Nanobody mutations at the interface with a YdhG-like domain

The starting design is a nanobody (VHH) directed at a YdhG-like domain-containing protein, and modelling gives no reliable picture of how it sits on that target. All structures and binding effects described here are predicted by computation, and none comes from a laboratory measurement.

Target: MEVFEEYLAGIDHPEHRARMEEVLGWVAETFPNLTPKIAWNQPMFTDHGTFIIGFSVAKNHLAVAPESAGIDRFSEEIVQAGYDHTKQLVRFRWDRPVDFSLLEKMIEFNIADKADCSTFWRK

Starting design: EVQLVESGGGLVQPGRSLTLSCAASGFTISGYEMGWYRQAPGKQRELVAAIADDYTEYADSVKGRFTISRDNAKNSIYLQMNSLRPEDTALYYCAASSFPDRDIKYWGQGTQVTVSS

Predicted complex (target, then binder):
């Protein structure tokens, strides 16, 4: 995960840095066929050139970006897990454990749903 | 202070070409999706073209005629507009949006393009 080293070093809060490192490492290990990369100065994973999942740091949460279709598909599960969401983001609050099962489901959905996608974003 | 400064607009005849430029300062464009938007009188502002590290995107009305490009060393984006039509007449804006909210964070002031005989 050398691609993420500079990004992680830029996270000032040590607990937030450790949490992001854990999440990124988990995705890379669980989905070894995804391509890790930095775009917009933020970490993400792609599959055959299409966006699958991305992450960023905010004051009170780790933001997870599964595209709006991923939000729509999992909106009930996101609320049941105790997270807020917008139309484009899931907010994994720092003061709560990461729901890796939910994260896995969102990634699996995007891989399958975008298997034939030839553009970076869904159309 | 963040600025996006457009240039290259003008009055041109149909069928001719223009190149728009947008110079950014106060931030590095490589961290953003950069785009050109346009607003004709009485209409809403619409996306014309967008560029990021891994993709370009175009409005259907300009595909094949317009080309967006980026020069990170000059911290600038460009719009090559070929085969201009009267309906391309608009105020053209440079814009930057960031991940993950994908909302526009910065707008330029715009440069006018007028296509008429």
């Amino acid at each position: 995960m050398e691609v993420f080293e500079e990004y992680l070093a830029g996270i000032d809060h040590p607990e937030h840095r450790a949490r992001m490192e854990e999440v990124l490492g988990w995705v890379a290990e669980t989905f070894p066929n995804l391509t890790p990369k930095i775009a917009w100065n933020q970490p993400m994973f792609t599959d055959h050139g299409t966006f699958i999942i991305g992450f960023s740091v905010a004051k009170n949460h780790l933001a997870v970006a599964p595209e709006s279709a991923g939000i729509d598909r999992f909106s009930e599960e996101i609320v049941q897990a105790g997270y807020d969401h917008t139309k484009q983001l899931v907010r994994f609050r720092w003061d709560r454990p990461v729901d890796f099962s939910l994260l896995e489901k969102m990634i699996e959905f995007n891989i399958a749903d975008k298997a034939d996608c030839s553009t970076f974003w869904r159309k | 202070e963040v600025q996006l400064v457009e240039s290259g607009g003008g009055l041109v005849q149909p069928g001719r070409s223009l190149t728009l430029s947008c110079a950014a300062s106060g931030f590095t464009i490589s961290g953003y999706e950069m785009g050109w938007y346009r607003q004709a009188p009485g209409k809403q502002r619409e996306l014309v073209a967008a560029i990021a590290d891994d993709y370009t995107e175009y409005a259907d009305s300009v595909k094949g005629r317009f080309t967006i490009s980026r020069d990170n060393a000059k911290n600038s984006i460009y719009l090559q507009m070929n085969s201009l039509r009267p309906e391309d007449t608009a105020l053209y804006y440079c814009a930057a949006s960031s991940f993950p909210d994908r909302d526009i964070k910065y707008w330029g002031q715009g440069t006018q393009v007028t296509v008429s005989s």

Residues are numbered sequentially along each chain, without an antibody numbering scheme. Every mutation lies in one of the nanobody's three binding loops, CDR1, CDR2 and CDR3. Each mutant is made from, and compared with, the working design, meaning the best design up to that point.

1. The first mutant changes Pro100 to Val in CDR3. With the starting pose uncertain, the proline has no contacts that can be assigned. The mutation is predicted to make binding weaker. The mutant has no dependable pose either, so contacts cannot explain the result, although proline restricts the backbone and may help shape this loop. The starting design remains the working design.

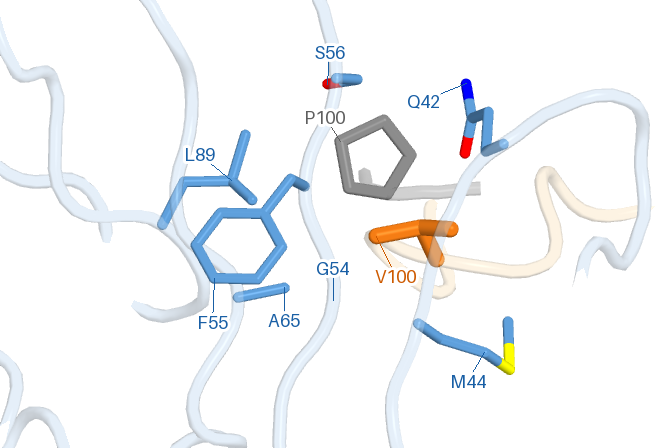
Pro100 to Val, with the old side chain in gray, the new one in orange and target residues, including Gln42, Ser56 and Leu89, in blue. Each close-up shows one of several predicted models, with close polar atoms joined by dashes; the description keeps to bonds found in a majority of the models.

2. Pro100 to Ile puts a larger branched side chain at the same position. This mutant is computed to be a worse binder than the working design, and proline stays. Its placement is again unresolved. Both valine and isoleucine are hydrophobic, which suggests that hydrophobicity alone cannot replace the proline ring.

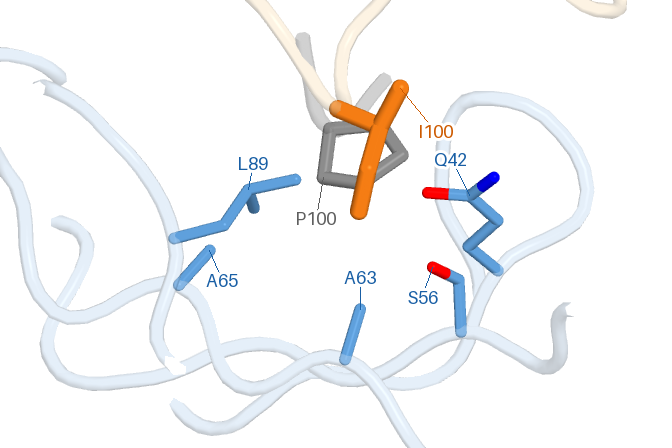
Pro100 to Ile beside target Gln42, Ser56, Ala63, Ala65 and Leu89.

3. Ser30 to Thr in CDR1 is combined with Tyr55 to Phe in CDR2, and neither old residue has assignable contacts. The calculations indicate that the pair favors complex formation, and both mutations enter the working design. The nanobody's Phe55 rests against target Trp40 and Phe120, while Thr30 makes no lasting contact. A ring without tyrosine's hydroxyl may suit this aromatic patch, but the effects of the two mutations cannot be separated.

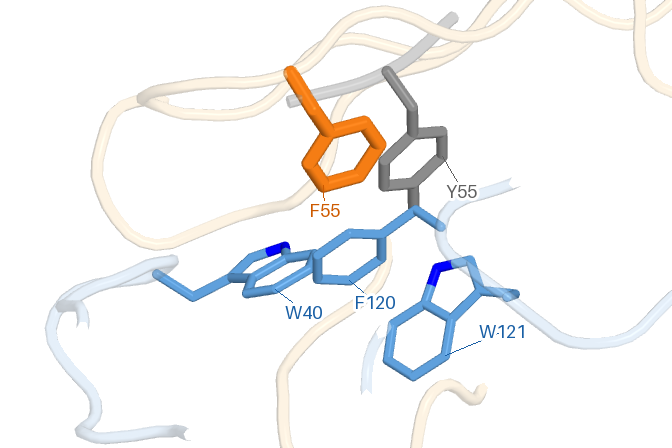
Tyr55 to Phe beside target Trp40, Phe120 and Trp121.

4. Ser97 to Glu alters a CDR3 residue that has no persistent contact with the target. The mutation is predicted to make binding much stronger and is carried forward. Glu97 has no persistent target contact either, so the gain has no direct explanation at the interface. An effect on loop conformation or on longer-range electrostatics is possible.

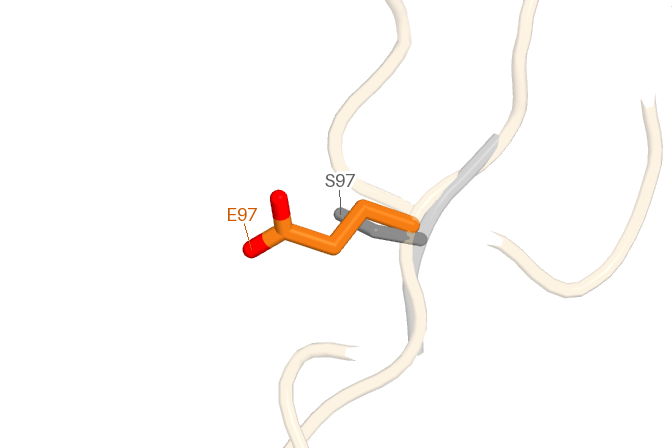
Ser97 to Glu, with no target residue near enough to be drawn.

5. Thr30 to Val exchanges a hydroxyl for a methyl group on a CDR1 residue that now grazes target Trp40. The mutant is modelled as a poorer binder than the working design, so threonine is kept. Valine grazes the same tryptophan, leaving the contacts uninformative. A largely exposed position may simply prefer a polar side chain.

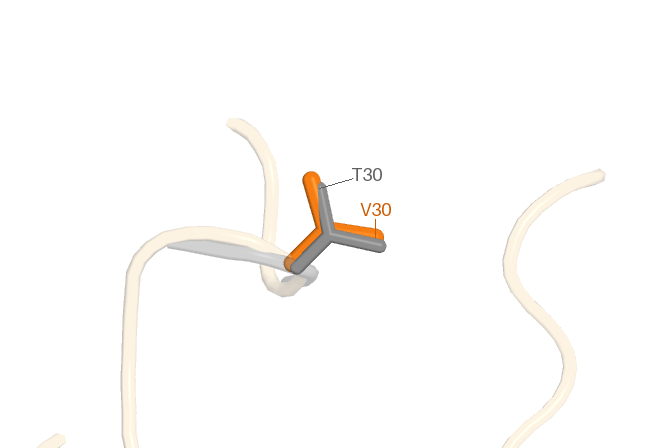
Thr30 to Val, with no target residue within drawing distance.

6. Tyr32 to Met replaces a CDR1 residue that makes a backbone hydrogen bond with target Trp40. By calculation, the mutation strongly disfavors complex formation, and it is dropped. Met32 only brushes Trp40, the hydrogen bond is gone, and the nanobody's Phe99 loses its packing against target Gly54 and Ala65. The tyrosine ring probably supports an arrangement of loops that serves both CDR1 and CDR3.

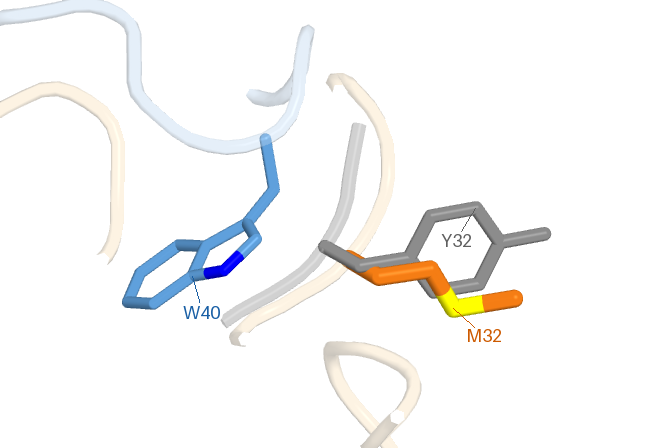
Tyr32 to Met beside target Trp40.

7. Arg102 to Leu changes a CDR3 residue that lies against target Gln88 and Trp121. The mutation makes predicted binding much weaker, and arginine is retained. The mutant can no longer be placed reliably on the target. Arginine's flat, positively charged tip can interact favorably with a tryptophan ring, and the shorter, uncharged leucine may be unable to substitute.

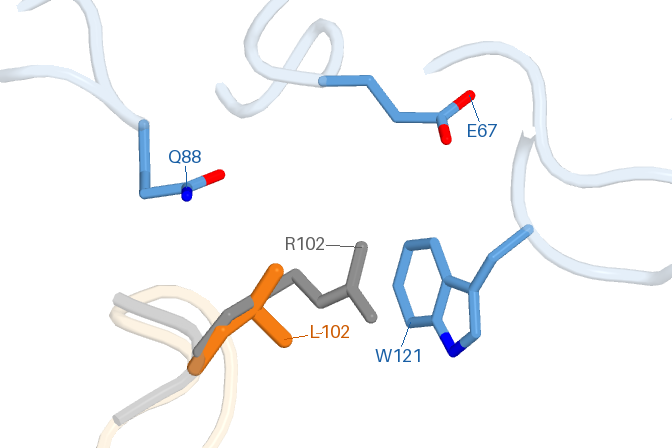
Arg102 to Leu beside target Glu67, Gln88 and Trp121.

8. Arg102 to Phe puts an aromatic ring where the arginine meets target Gln88 and Trp121. This mutant is expected to be a far worse binder than the working design and is set aside. No trustworthy pose emerges. Phenylalanine could in principle stack on tryptophan, so the result suggests that this position needs charge or reach beyond what a flat ring offers.

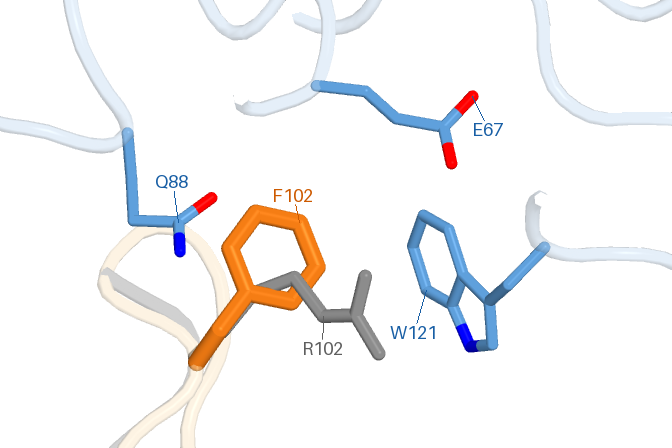
Arg102 to Phe with target Glu67, Gln88 and Trp121.

9. Arg102 to Ser substitutes a small polar side chain at the same contact. The calculations indicate that it greatly disfavors complex formation, and the working design is unchanged. The pose is once more uncertain. With aliphatic, aromatic and small polar replacements all faring badly, arginine's combination of length and positive charge is the likely requirement.

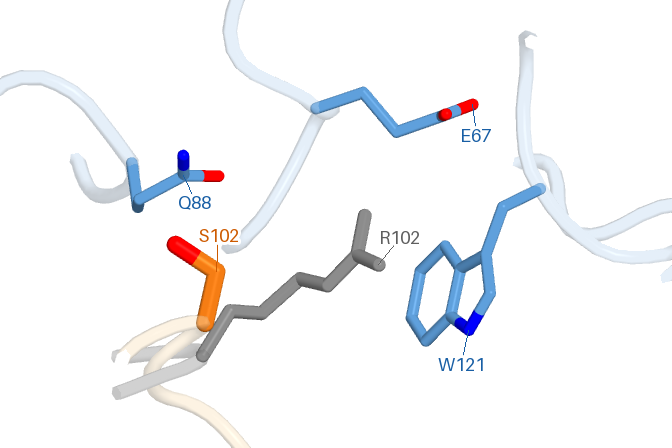
Arg102 to Ser, laid onto the earlier design's pose, with target Glu67, Gln88 and Trp121.

10. Phe99 to Ile changes a CDR3 residue whose ring nestles among target Trp40, Gln42, Met44, Phe51, Gly54, Ala65 and Trp121. The mutation is predicted to weaken binding greatly, so phenylalanine stays. Ile99 keeps contact with both tryptophans and makes a backbone hydrogen bond with Gln42, but it no longer packs against the target's strands. The smaller, branched side chain apparently leaves this largely hydrophobic pocket underfilled.

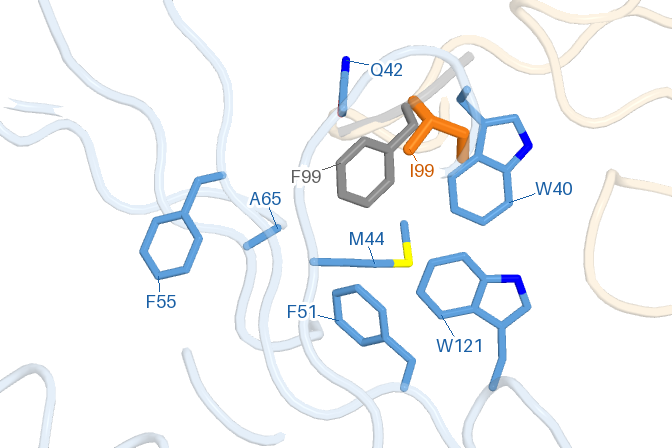
Phe99 to Ile among target residues including Trp40, Gln42, Met44, Phe51 and Trp121.

11. Gly31 to Asn adds a side chain where CDR1 lightly touches target Trp40 and Asn41. The mutant is computed to be a better binder than the working design and takes its place. Asn31 forms a hydrogen bond with target Asn41, a pairing of polar groups that plausibly explains the gain. Elsewhere, the nanobody's Asp54 loses its packing against target Lys37, and its framework residue Lys63 comes near the like-charged target Lys123.

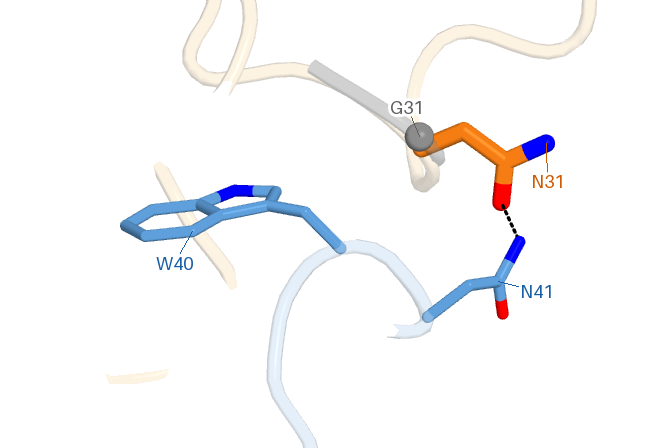
Gly31 to Asn beside target Trp40 and Asn41.

12. Asp101 to Tyr replaces an acidic CDR3 residue in glancing contact with target Gln88 and Leu89. In the calculations, the mutation strongly disfavors complex formation, and it is not kept. Tyr101 does pack against Leu89, which shows that closer contact need not improve a design. The lost charge, the added bulk or both may cost more than the packing returns.

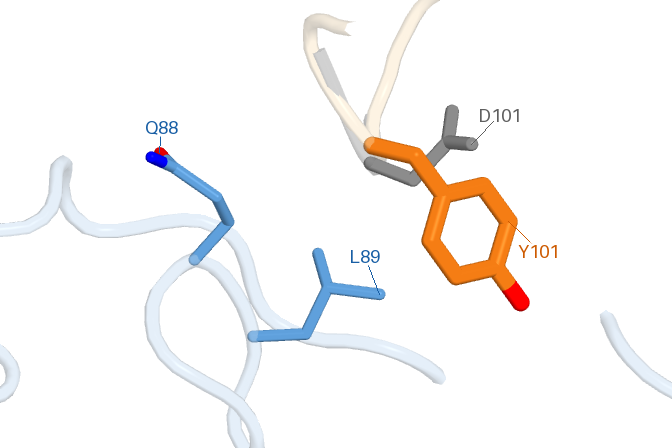
Asp101 to Tyr beside target Gln88 and Leu89.

13. Asp54 to Gly and Glu57 to Ile are made together in CDR2, where Asp54 forms a salt bridge with target Lys37 and Glu57 skims target Trp121. The pair is predicted to make binding weaker, and neither is carried forward. The glycine only grazes Lys37, and the isoleucine still skims Trp121. The nanobody's Phe99 and Pro100 lose their packing against target Met44 and Ser56 respectively, although its Lys63 is no longer close to target Lys123. The missing salt bridge is a plausible cause, but this mutant does not isolate it.

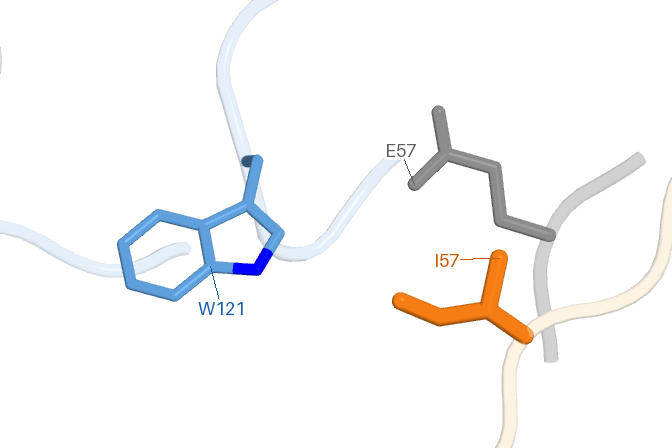
Glu57 to Ile beside target Trp121.

14. Phe99 to Trp is paired with Asp101 to Gln. The phenylalanine occupies the pocket over the target's strands, and the aspartate brushes target Gln88 and Leu89. The mutant is modelled as a far worse binder than the working design and is discarded. Trp99 keeps most of the pocket contacts, losing target Met44 and gaining target Phe55, while Gln101 lies against Leu89. The larger ring may fit poorly, the lost charge may matter, or both may contribute.

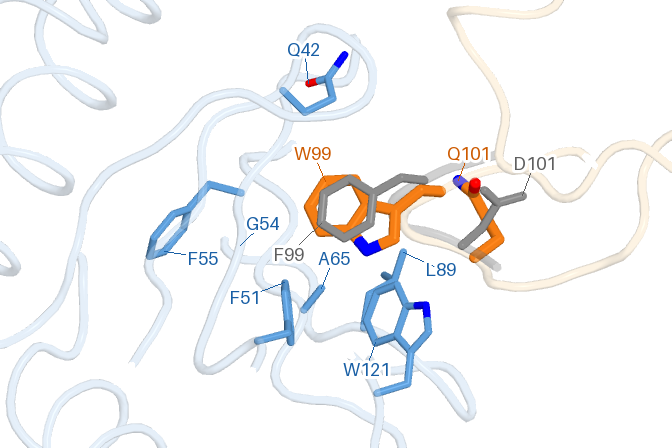
Phe99 to Trp and Asp101 to Gln among target residues including Gln42, Phe51, Phe55, Leu89 and Trp121.

15. Asp101 to Asn removes the charge beside target Gln88 and Leu89 while nearly preserving the side chain's shape. The calculations indicate that it disfavors complex formation, so aspartate remains. Asn101 makes the same faint contacts, which therefore do not explain the loss. The negative charge itself probably contributes, perhaps by stabilizing CDR3.

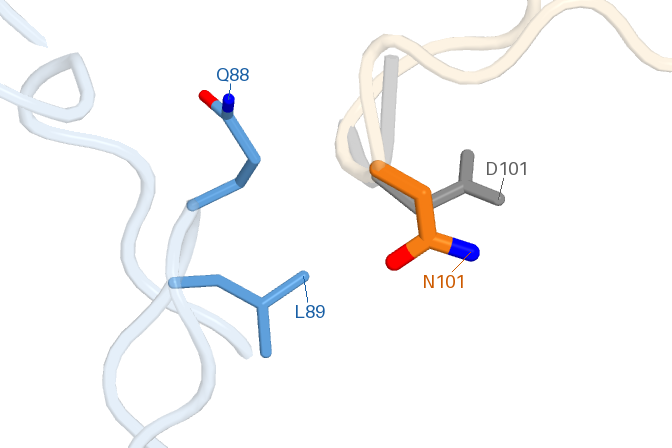
Asp101 to Asn with target Gln88 and Leu89.

16. Glu33 to Ile changes a CDR1 residue that rests on target Trp40 and forms a hydrogen bond with target Trp121. The mutation is expected to make binding weaker and is not adopted. Ile33 preserves the packing, but its side chain cannot form the hydrogen bond. The nanobody's Asn31 also loses its bond with target Asn41, and Phe99 its packing on target Met44, while Asp54 gains contact with target Phe120. Glutamate's polar tip seems to help keep the surrounding interface aligned.

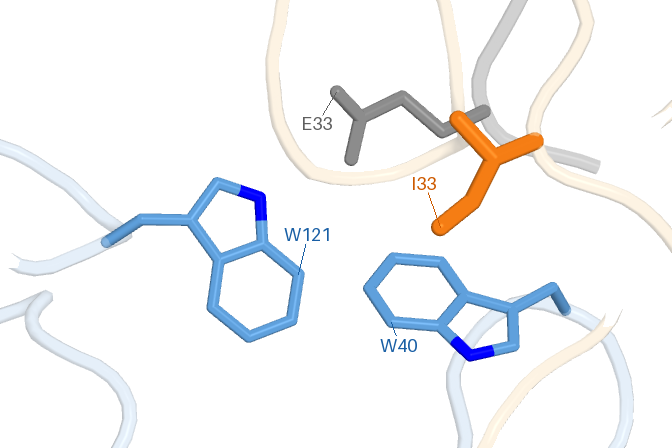
Glu33 to Ile beside target Trp40 and Trp121.

17. Asp101 to Ile introduces a branched hydrophobic residue where aspartate lightly meets target Gln88 and Leu89. The mutant is predicted to be a much poorer binder than the working design and is set aside. It has no reliable pose from which to read contacts. Like tyrosine, isoleucine costs more than asparagine, suggesting that both charge and a small polar shape matter here.

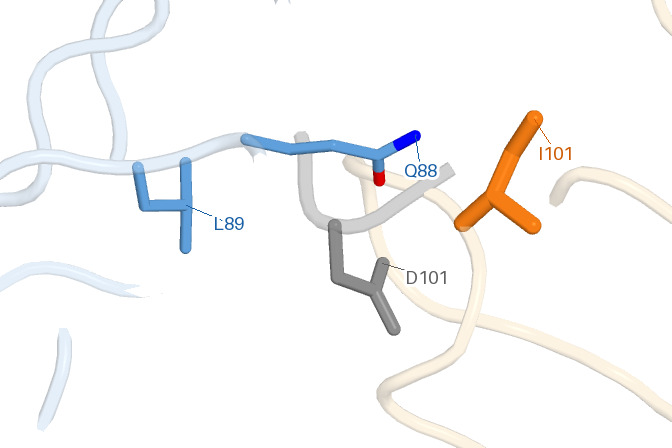
Asp101 to Ile beside target Gln88 and Leu89.

18. Tyr32 to Val is combined with Arg102 to Ala. The tyrosine makes the backbone hydrogen bond with target Trp40, and the arginine lies against target Gln88 and Trp121. By calculation, the pair strongly disfavors complex formation, and both old residues are kept. The mutant cannot be placed with confidence. Either mutation could be responsible, since each position is also sensitive when changed alone.

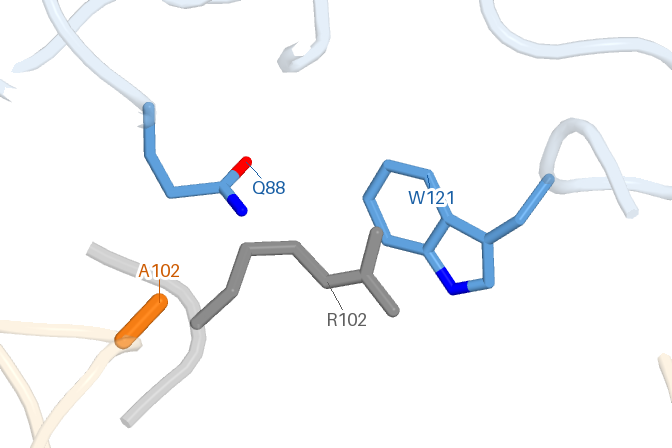
Arg102 to Ala, laid onto the earlier design's pose, with target Gln88 and Trp121.

The best design of the series is mutant 11, which carries Ser30 to Thr, Gly31 to Asn, Tyr55 to Phe and Ser97 to Glu. It is predicted to bind far better than the starting design, and its interface is modelled with confidence.

Final design: EVQLVESGGGLVQPGRSLTLSCAASGFTITNYEMGWYRQAPGKQRELVAAIADDFTEYADSVKGRFTISRDNAKNSIYLQMNSLRPEDTALYYCAAESFPDRDIKYWGQGTQVTVSS

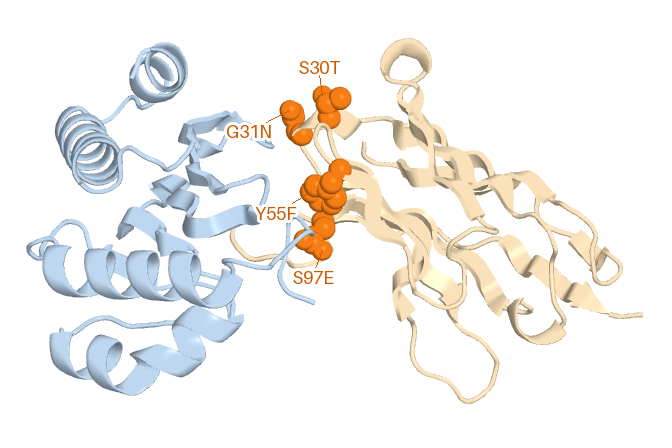
The final complex, with the target in pale blue, the nanobody in pale orange and the side chains that differ from the start as orange spheres.

Against this target, the predictions favor a binder that fills the pocket over the strands and engages the loop tryptophans, Trp40 and Trp121. In CDR3, this means phenylalanine at 99 for the pocket, proline at 100 against target Ser56 and Leu89, and a long, positive arginine at 102 against target Gln88 and Trp121. Acidic residues are preferred at 97 and 101, despite having little or no direct contact.

In CDR1, the predictions favor threonine over valine at 30, along with Asn31, Tyr32 and Glu33, which form hydrogen bonds with target Asn41, Trp40 (through the backbone) and Trp121 respectively. In CDR2, Ala52 rests on target Trp40, Phe55 meets the target's aromatic patch and Asp54 pairs with target Lys37, although none of these is tested alone. The changes most strongly disfavored, and so the ones to avoid, are replacing Arg102, removing the aromatic ring at 32 or 99, and putting a bulky hydrophobic side chain at 101.